The antibody Fv studied here covers a patch of the Ycf54 protein from Cyanidiaceae that takes in a helix, the short loop that follows it, and parts of the neighbouring strands and helices. All structures and effects on binding described below are computed, and none has been measured.

Target sequence: MTIRYYYVLASRDFLLHQEAVEEILRERSQYYLAKSLKKDFALLDAEDFKDYLPTHLAPLNQFMLIVSTDATWIDWLKLRLQYVYKSYFDTDQPILKPKHKSYPI

Starting Fv: VH: QVQLQESGAELMKPGASVKLSCKTSGYSLKNYGLEWLKQRPGHGLEWVGEIQPQLRLVKYNEKFKGRATFTADTSSNMAYMQLSSLTTEDSAIYYCARGSPSHGRTYAYWGQGTSVTVSS VL: DIVMTQSPSSLSVSAGEKVTLSCKSSQSLYFGDDIARALAWYQQKPGQAPKLLIYGATFRSSGVPDRFTGSGSGTDFTLTISSVQAEDLAVYYCQNSLDDVRTFGAGTKLELK

Predicted complex (target, then binder):
Amino acid sequence: MTIRYYYVLASRDFLLHQEAVEEILRERSQYYLAKSLKKDFALLDAEDFKDYLPTHLAPLNQFMLIVSTDATWIDWLKLRLQYVYKSYFDTDQPILKPKHKSYPI
Amino acid sequence: QVQLQESGAELMKPGASVKLSCKTSGYSLKNYGLEWLKQRPGHGLEWVGEIQPQLRLVKYNEKFKGRATFTADTSSNMAYMQLSSLTTEDSAIYYCARGSPSHGRTYAYWGQGTSVTVSS
Amino acid sequence: DIVMTQSPSSLSVSAGEKVTLSCKSSQSLYFGDDIARALAWYQQKPGQAPKLLIYGATFRSSGVPDRFTGSGSGTDFTLTISSVQAEDLAVYYCQNSLDDVRTFGAGTKLELK
Repeated sequence: MTIRYYYVLASRDFLLHQEAVEEILRERSQYYLAKSLKKDFALLDAEDFKDYLPTHLAPLNQFMLIVSTDATWIDWLKLRLQYVYKSYFDTDQPILKPKHKSYPI
Repeated sequence: QVQLQESGAELMKPGASVKLSCKTSGYSLKNYGLEWLKQRPGHGLEWVGEIQPQLRLVKYNEKFKGRATFTADTSSNMAYMQLSSLTTEDSAIYYCARGSPSHGRTYAYWGQGTSVTVSS
Repeated sequence: DIVMTQSPSSLSVSAGEKVTLSCKSSQSLYFGDDIARALAWYQQKPGQAPKLLIYGATFRSSGVPDRFTGSGSGTDFTLTISSVQAEDLAVYYCQNSLDDVRTFGAGTKLELK
């Protein structure tokens, strides 16, 4: 079964240290908790997904991505965040499995 | 504090090229990026384009494509715009600007502007 | 490209008056039917760079006084100054913040009588 993940990709320093990003992700987590929704988004190291990401951005160890199955929310992130690259990939491997590293949100 | 310091005024002849600089401080040019805008009296503001060095992205407004070239030296936090084949229509104030990470495609930080005058 | 049209081109007012500046876009600036409204307003005083006043059609940028109010719908937007002060004399620009190609209106010049 194919799952489409939408993402924004940006530098590790931007995504980890910009206060607006931290606030946005915290608000999204709180929204999901309040609505009893299963979390479908994560902040991830880009290097773990290099088979899905543009090769012209290698090496990927300097980048991270915010992924979600919600296309509209990722489109909104691109509108709100100036310095991100937006795209998507398809996979039959769910990203939110415990073995995938994700950052606390 | 984010600050953008632009180079000084330029007096140019038609057909020449000019290279403007923007020194950034208070943020990482490598990790964020920078944009350029043009303002002629009576014409308001025009977006020239943007550079995002770490993402290896440069985007130009079609009106300037082929004449404008953006470069950056991220180790010194210096951004540059070169504009070639100058005409009197290029006489303007040129700004470097940075968008807010949380207000996308808006400009919360501006340089003081560089005046370029092209006269024969 | 989205064309931004401002009116009037200039306006003379007395201190303390309420003024309303108009900005119209050639296409809707709504994101996601009305999740966000991608319109910004800038103030530019003589000899200075533009200053961001309003983003998202209605949100004041940091340090902007409460007398500045942005409003509007899909293609029609306004900037209201509830009681004009001497330091508000400037040219005001609206900007499409929806598209990759950023476009601006031609500006409205506000003058004090």

Numbering runs sequentially along each chain, without an antibody numbering scheme. Binder residues are marked VH or VL, and unmarked residues belong to the target. Each step is compared with the parent sequence, the best design up to that point.

## Step 1: VH Tyr32Met + Gly33Phe

VH Tyr32Met + Gly33Phe, in CDR-H1, is predicted to destabilize the complex severely. In the parent sequence, VH Tyr32 rests against Phe14 and Tyr83 and hydrogen-bonds to Gln18, while VH Gly33 just reaches Tyr83. The variant cannot be placed reliably on the target. Either the lost tyrosine or the added bulk beside it could be responsible.

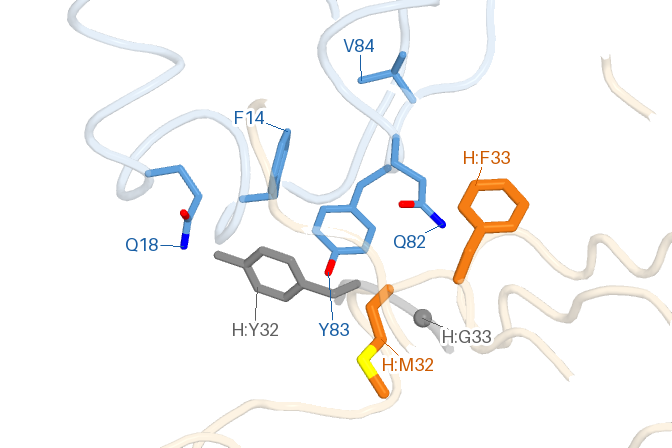
VH Tyr32Met + Gly33Phe, with old side chains in gray, new ones in orange, and target residues, including Phe14, Gln18 and Tyr83, in blue. Here and below, any dashes link polar atoms that lie close in one sampled model; the text counts only contacts that most of the models share.

## Step 2: VH Gly33His

With VH Gly33His alone, predicted binding is much weaker, and no dependable binding geometry emerges. Glycine makes little contact with Tyr83, so its value probably lies in its small size or in the backbone conformations it allows.

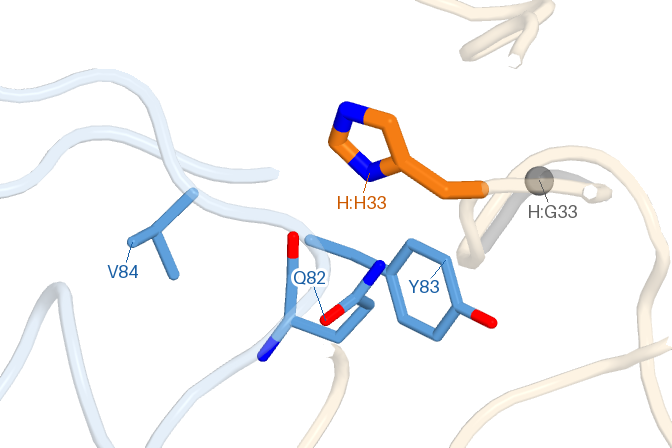
VH Gly33His, superimposed on the parent pose, beside Gln82, Tyr83 and Val84.

## Step 3: VH Leu57Phe + Gly104Ile

The pair VH Leu57Phe + Gly104Ile is predicted to impair binding greatly. VH Leu57, in CDR-H2, only grazes Tyr85, whereas VH Gly104, in CDR-H3, shares a main-chain hydrogen bond with Arg80. A β-branched isoleucine might distort that backbone, but the variant's placement is uncertain and the two changes cannot be separated.

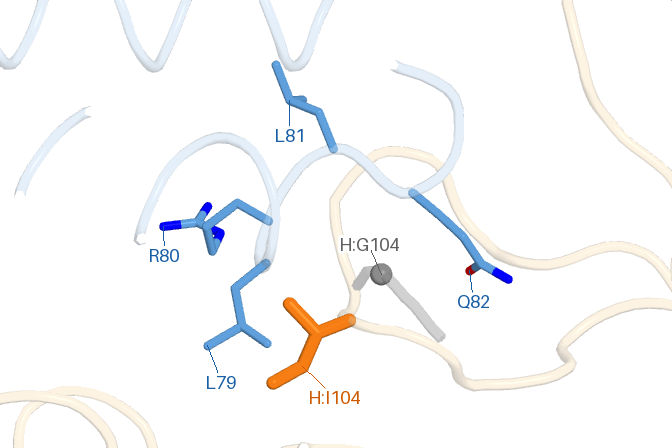
VH Gly104Ile beside target residues Leu79 to Gln82.

## Step 4: VH Lys30Arg + Gly104Asp

Predicted binding is far weaker with VH Lys30Arg + Gly104Asp. The CDR-H1 change keeps a positive charge at a marginal contact with Gln62. Aspartate is the more drastic replacement, bringing a charge that may be costly to bury where CDR-H3 meets the Arg80 backbone. Without a trustworthy model of this complex, the cause remains open.

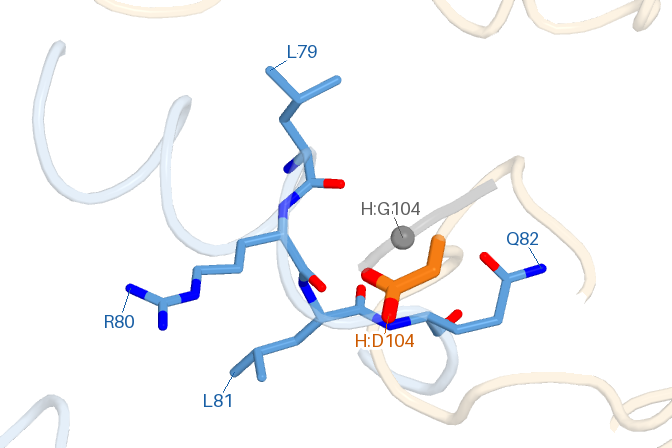
VH Gly104Asp, overlaid on the parent pose, with Leu79 to Gln82.

## Step 5: VH Asn31Gly + Gly33Ser

VH Asn31Gly + Gly33Ser is predicted to destabilize the complex sharply, leaving no well-defined pose. Glycine removes the side chain with which VH Asn31 contacts Ser11 and hydrogen-bonds to Asp13. Even a serine may also be too large at VH position 33, although this step does not test it alone.

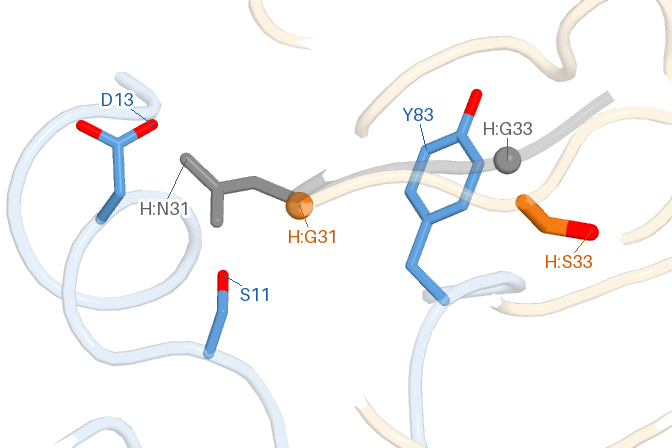
VH Asn31Gly + Gly33Ser with Ser11, Asp13 and Tyr83.

## Step 6: VH Leu55Phe

VH Leu55Phe, in CDR-H2, is predicted to stabilize the complex and is carried forward. Leucine lies against Phe63, Val84 and Tyr85. Phenylalanine keeps these partners and also reaches Leu9, Ala10, Leu57 and Tyr83. The broad ring appears to fill this largely hydrophobic site more completely, outweighing the loss of VH Gln54's hydrogen bond to Gln62 and its packing against Gln62 and Phe63.

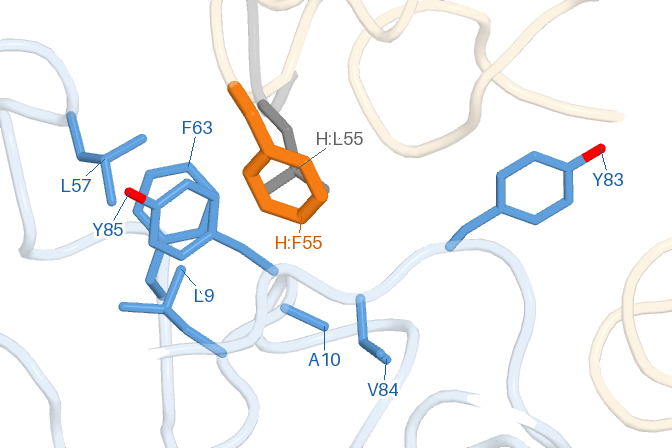
VH Leu55Phe among Leu9, Ala10, Leu57, Phe63 and Tyr83 to Tyr85.

## Step 7: VH Arg56Leu + Thr106Arg

VH Arg56Leu + Thr106Arg leaves predicted binding essentially unchanged and is not adopted. In CDR-H2, leucine cannot reproduce arginine's hydrogen bonds to the backbone of His56 and Ala58. In CDR-H3, the new arginine leans on Gln82, replacing a backbone hydrogen bond. Elsewhere, hydrogen bonds form from VH Glu35 to Tyr83 and from VH Ser100 to Gln82, while VH Phe55 loses Tyr83 and VH Gly104 loses its bond to Arg80. These gains and losses plausibly cancel.

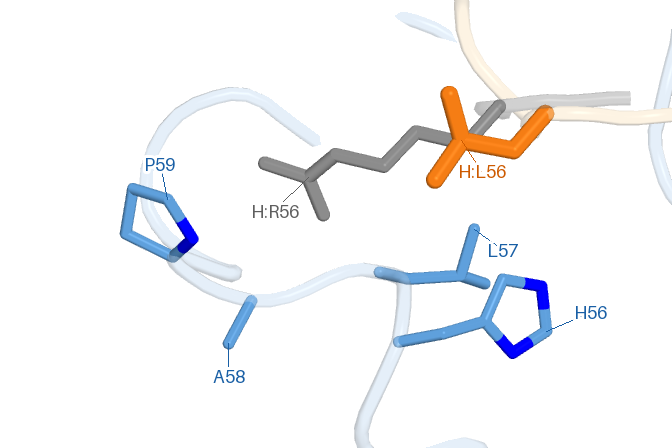
VH Arg56Leu beside target residues His56 to Pro59.

## Step 8: VH Pro101Met

The CDR-H3 change VH Pro101Met is predicted to be neutral, so proline stays. Methionine retains the Phe14 contact and a main-chain hydrogen bond with Gln82, and trades Gln18 for Tyr83. VH Glu35 also engages Tyr83, but VH Tyr32 gives up its Tyr83 packing and Gln18 hydrogen bond. The contacts seem merely redistributed.

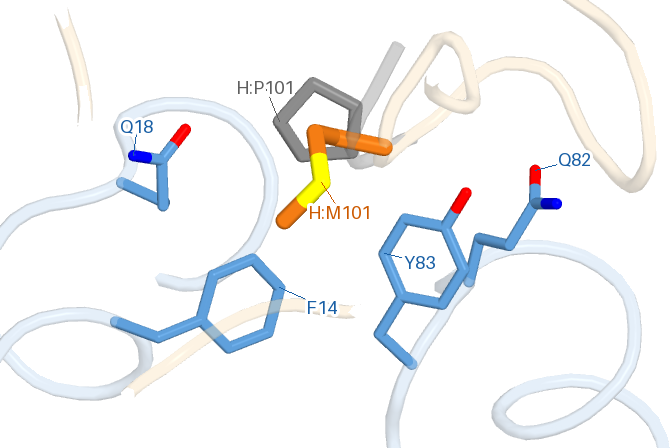
VH Pro101Met with Phe14, Gln18, Gln82 and Tyr83.

## Step 9: VH Gly104Leu

With VH Gly104Leu, predicted binding is about the same, and the parent sequence stands. Backbone hydrogen bonds to Arg80 and Gln82 give way to packing against Trp76, Leu79 and Arg80, and VH Arg105 now meets Leu79. Nonpolar contact with the helix apparently compensates. Glycine is therefore dispensable here, and steps 3 and 4 may reflect branching, charge or the accompanying changes.

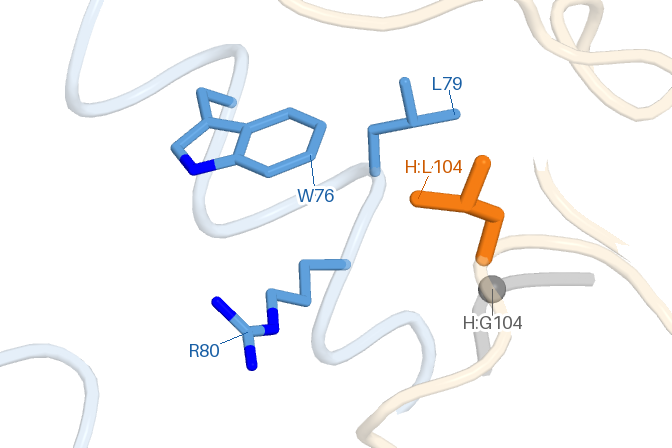
VH Gly104Leu with Trp76, Leu79 and Arg80.

## Step 10: VH Phe55Arg + Arg105Lys

VH Phe55Arg + Arg105Lys is predicted to impair binding severely. The Fv adopts a different pose, in which VH Arg55 has no persistent target contact and VH Lys105 meets His56, whereas VH Arg105 sits near the like-charged Lys78. Replacing a ring in a hydrophobic site with a charged group is the likelier cause, though neither change is isolated.

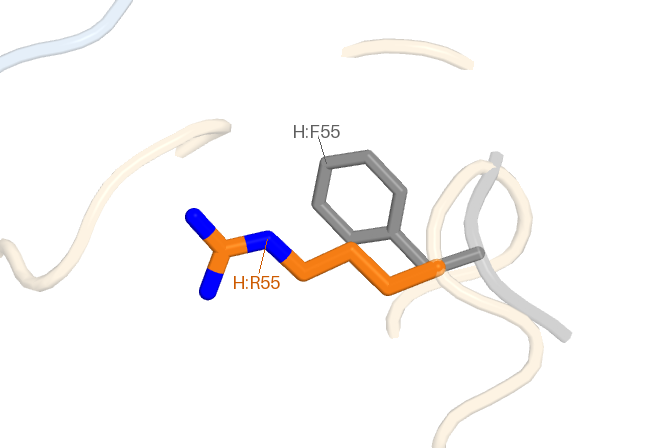
VH Phe55Arg, with the parent binder overlaid on the variant's pose and no target residues drawn.

## Step 11: VH Gly33Arg

For VH Gly33Arg, predicted binding is far weaker, and no credible complex is obtained. Like histidine, arginine is damaging by itself. Every variant that replaces this glycine fares badly, which suggests that there is little room for a side chain beside Tyr83.

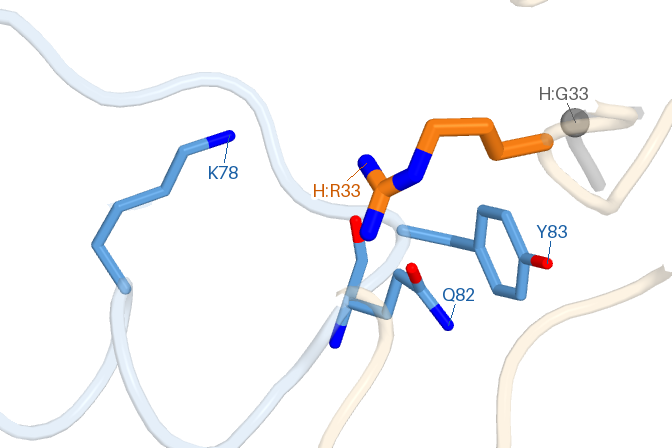
VH Gly33Arg, placed on the parent pose, with Lys78, Gln82 and Tyr83.

## Step 12: VL Phe31Met

VL Phe31Met, in CDR-L1, is predicted to destabilize the complex. Phenylalanine spans Asp75, Trp76 and Leu79 on the target helix, and methionine keeps only Trp76 and Leu79. A narrow, flexible side chain probably covers this surface less well than a flat ring.

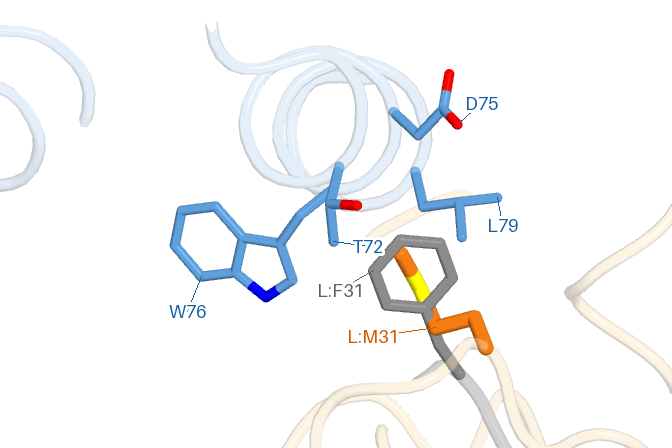
VL Phe31Met with Thr72, Asp75, Trp76 and Leu79.

## Step 13: VL Phe31Val

Predicted binding is weaker with VL Phe31Val. The short valine likewise contacts Trp76 and Leu79 but misses Asp75. Together, the two replacements suggest that hydrophobicity alone is insufficient and that the ring's size or shape matters.

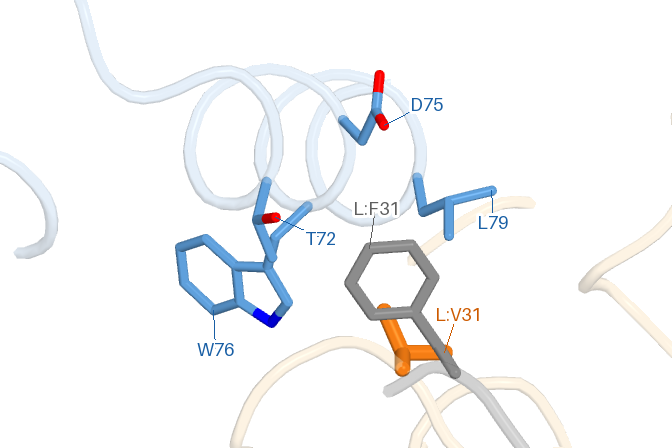
VL Phe31Val beside Thr72, Asp75, Trp76 and Leu79.

## Step 14: VH Arg98Phe + Thr106Tyr

The CDR-H3 pair VH Arg98Phe + Thr106Tyr has little predicted effect and is set aside. Phenylalanine takes over arginine's packing against Tyr83, while tyrosine loses the backbone bond to Gln82 and finds no lasting partner. VH Arg105 gains contact with Leu79 and Gln82, and VH Phe55 swaps Tyr83 packing for a backbone bond to His56. These shifts may offset the hydrogen bonds lost from VH Tyr32 to Gln18 and from VH Arg56 to Ala58.

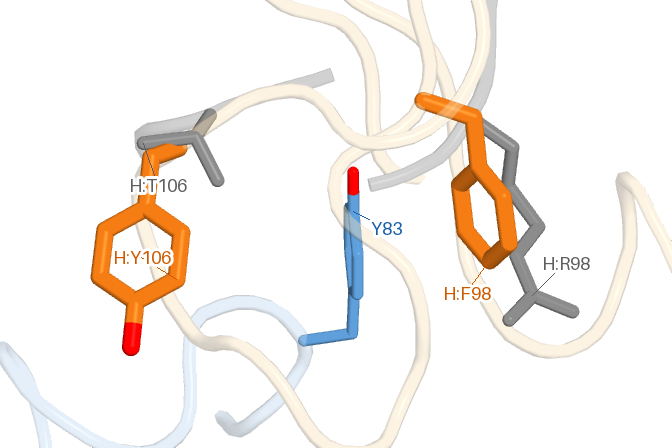
VH Arg98Phe + Thr106Tyr with Tyr83.

## Step 15: VL Ile35Trp

VL Ile35Trp, in CDR-L1, is predicted neither to improve nor to impair binding, and isoleucine is retained. It lies against Trp76, whereas the larger tryptophan makes no consistent contact. That interaction therefore seems to contribute little.

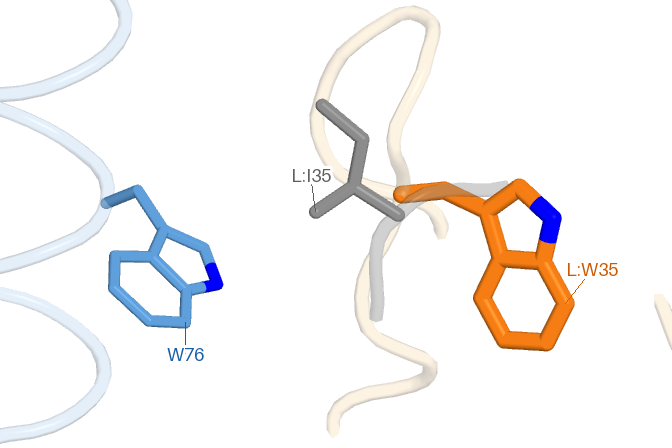
VL Ile35Trp with the target's Trp76.

## Step 16: VH Gln52Met + Ser102Gly

VH Gln52Met + Ser102Gly is predicted to improve binding, and both changes enter the parent sequence. In CDR-H2, methionine maintains glutamine's contact with Tyr83 using a less polar side chain. In CDR-H3, serine only brushes Ala20, Arg80 and Leu81, whereas the glycine backbone hydrogen-bonds with Arg80, perhaps because the loop can settle closer. VH Glu35 also gains a hydrogen bond to Tyr83, and VH Arg105 packs against Gln82. Either change, or both, could supply the benefit.

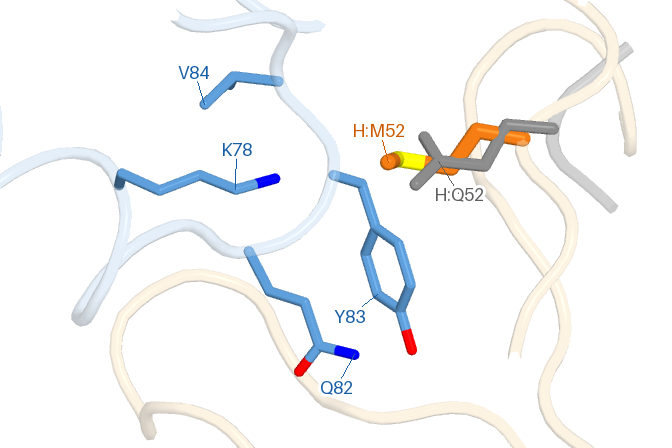
VH Gln52Met with Lys78, Gln82, Tyr83 and Val84.

## Step 17: VL Asp34Tyr

With VL Asp34Tyr, in CDR-L1, predicted binding is comparable, and the change is not kept. Aspartate both touches and hydrogen-bonds to Trp76. Tyrosine loses the bond but spreads across Thr72, Trp73 and Trp76, apparently an even exchange.

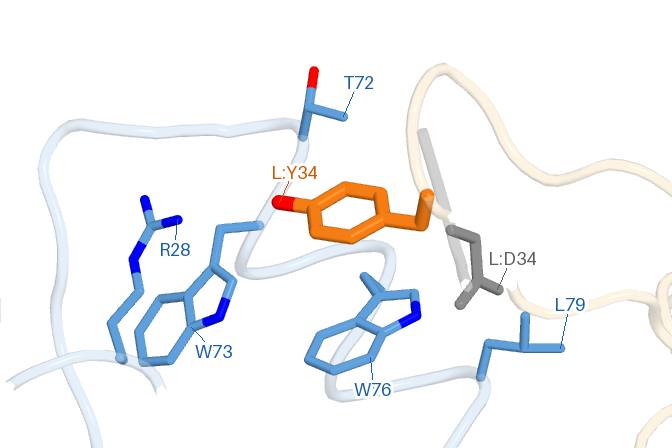
VL Asp34Tyr with Arg28, Thr72, Trp73, Trp76 and Leu79.

## Step 18: VH Met52Tyr + Pro101Val

VH Met52Tyr + Pro101Val is predicted to destabilize the complex. Tyrosine keeps the Tyr83 contact and adds hydrogen bonds to Lys78 and Gln82, while valine, like proline, meets Phe14 and Gln18. The contacts do not explain the result, a reminder that extra hydrogen bonds need not strengthen predicted binding.

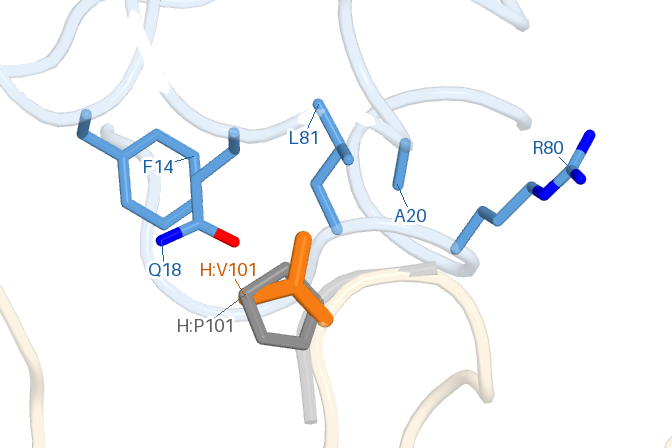
VH Pro101Val with Phe14, Gln18, Ala20, Arg80 and Leu81.

## The resulting design

The best design carries VH Gln52Met + Leu55Phe + Ser102Gly, from steps 6 and 16. Its interface is modelled with confidence, and its predicted binding is much stronger than that of the starting Fv.

Final Fv: VH: QVQLQESGAELMKPGASVKLSCKTSGYSLKNYGLEWLKQRPGHGLEWVGEIMPQFRLVKYNEKFKGRATFTADTSSNMAYMQLSSLTTEDSAIYYCARGSPGHGRTYAYWGQGTSVTVSS VL: DIVMTQSPSSLSVSAGEKVTLSCKSSQSLYFGDDIARALAWYQQKPGQAPKLLIYGATFRSSGVPDRFTGSGSGTDFTLTISSVQAEDLAVYYCQNSLDDVRTFGAGTKLELK

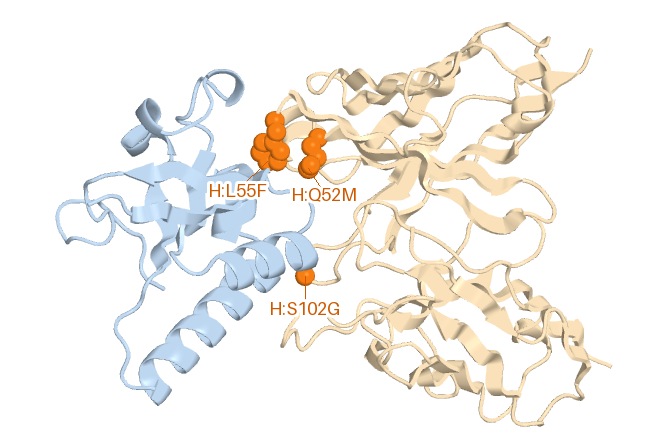
The final complex, with the target in pale blue, the binder in pale orange and the side chains that differ from the start as orange spheres.

The predictions favor phenylalanine at two positions: VH 55, in the hydrophobic site around Leu9, Phe63 and Val84, and VL 31, against Asp75, Trp76 and Leu79. They also favor surrounding Tyr83, with packing from VH Tyr32, VH Met52 and VH Arg98 and hydrogen bonds from VH Glu35 and the VH Gly99 backbone. Methionine at VH 52 is supported only together with glycine at VH 102, whose backbone engages Arg80. VH Asn31 adds polar contacts to Ser11 and Asp13.

There is latitude for methionine at VH 101, leucine at VH 104, tyrosine at VL 34 and tryptophan at VL 35, though none brings a predicted gain. The predictions argue most directly against replacing VH Gly33 or exchanging the VL Phe31 ring for a smaller nonaromatic group. On the weaker evidence of paired changes, they also disfavor arginine at VH 55, isoleucine or aspartate at VH 104, and tyrosine at VH 52 combined with valine at VH 101.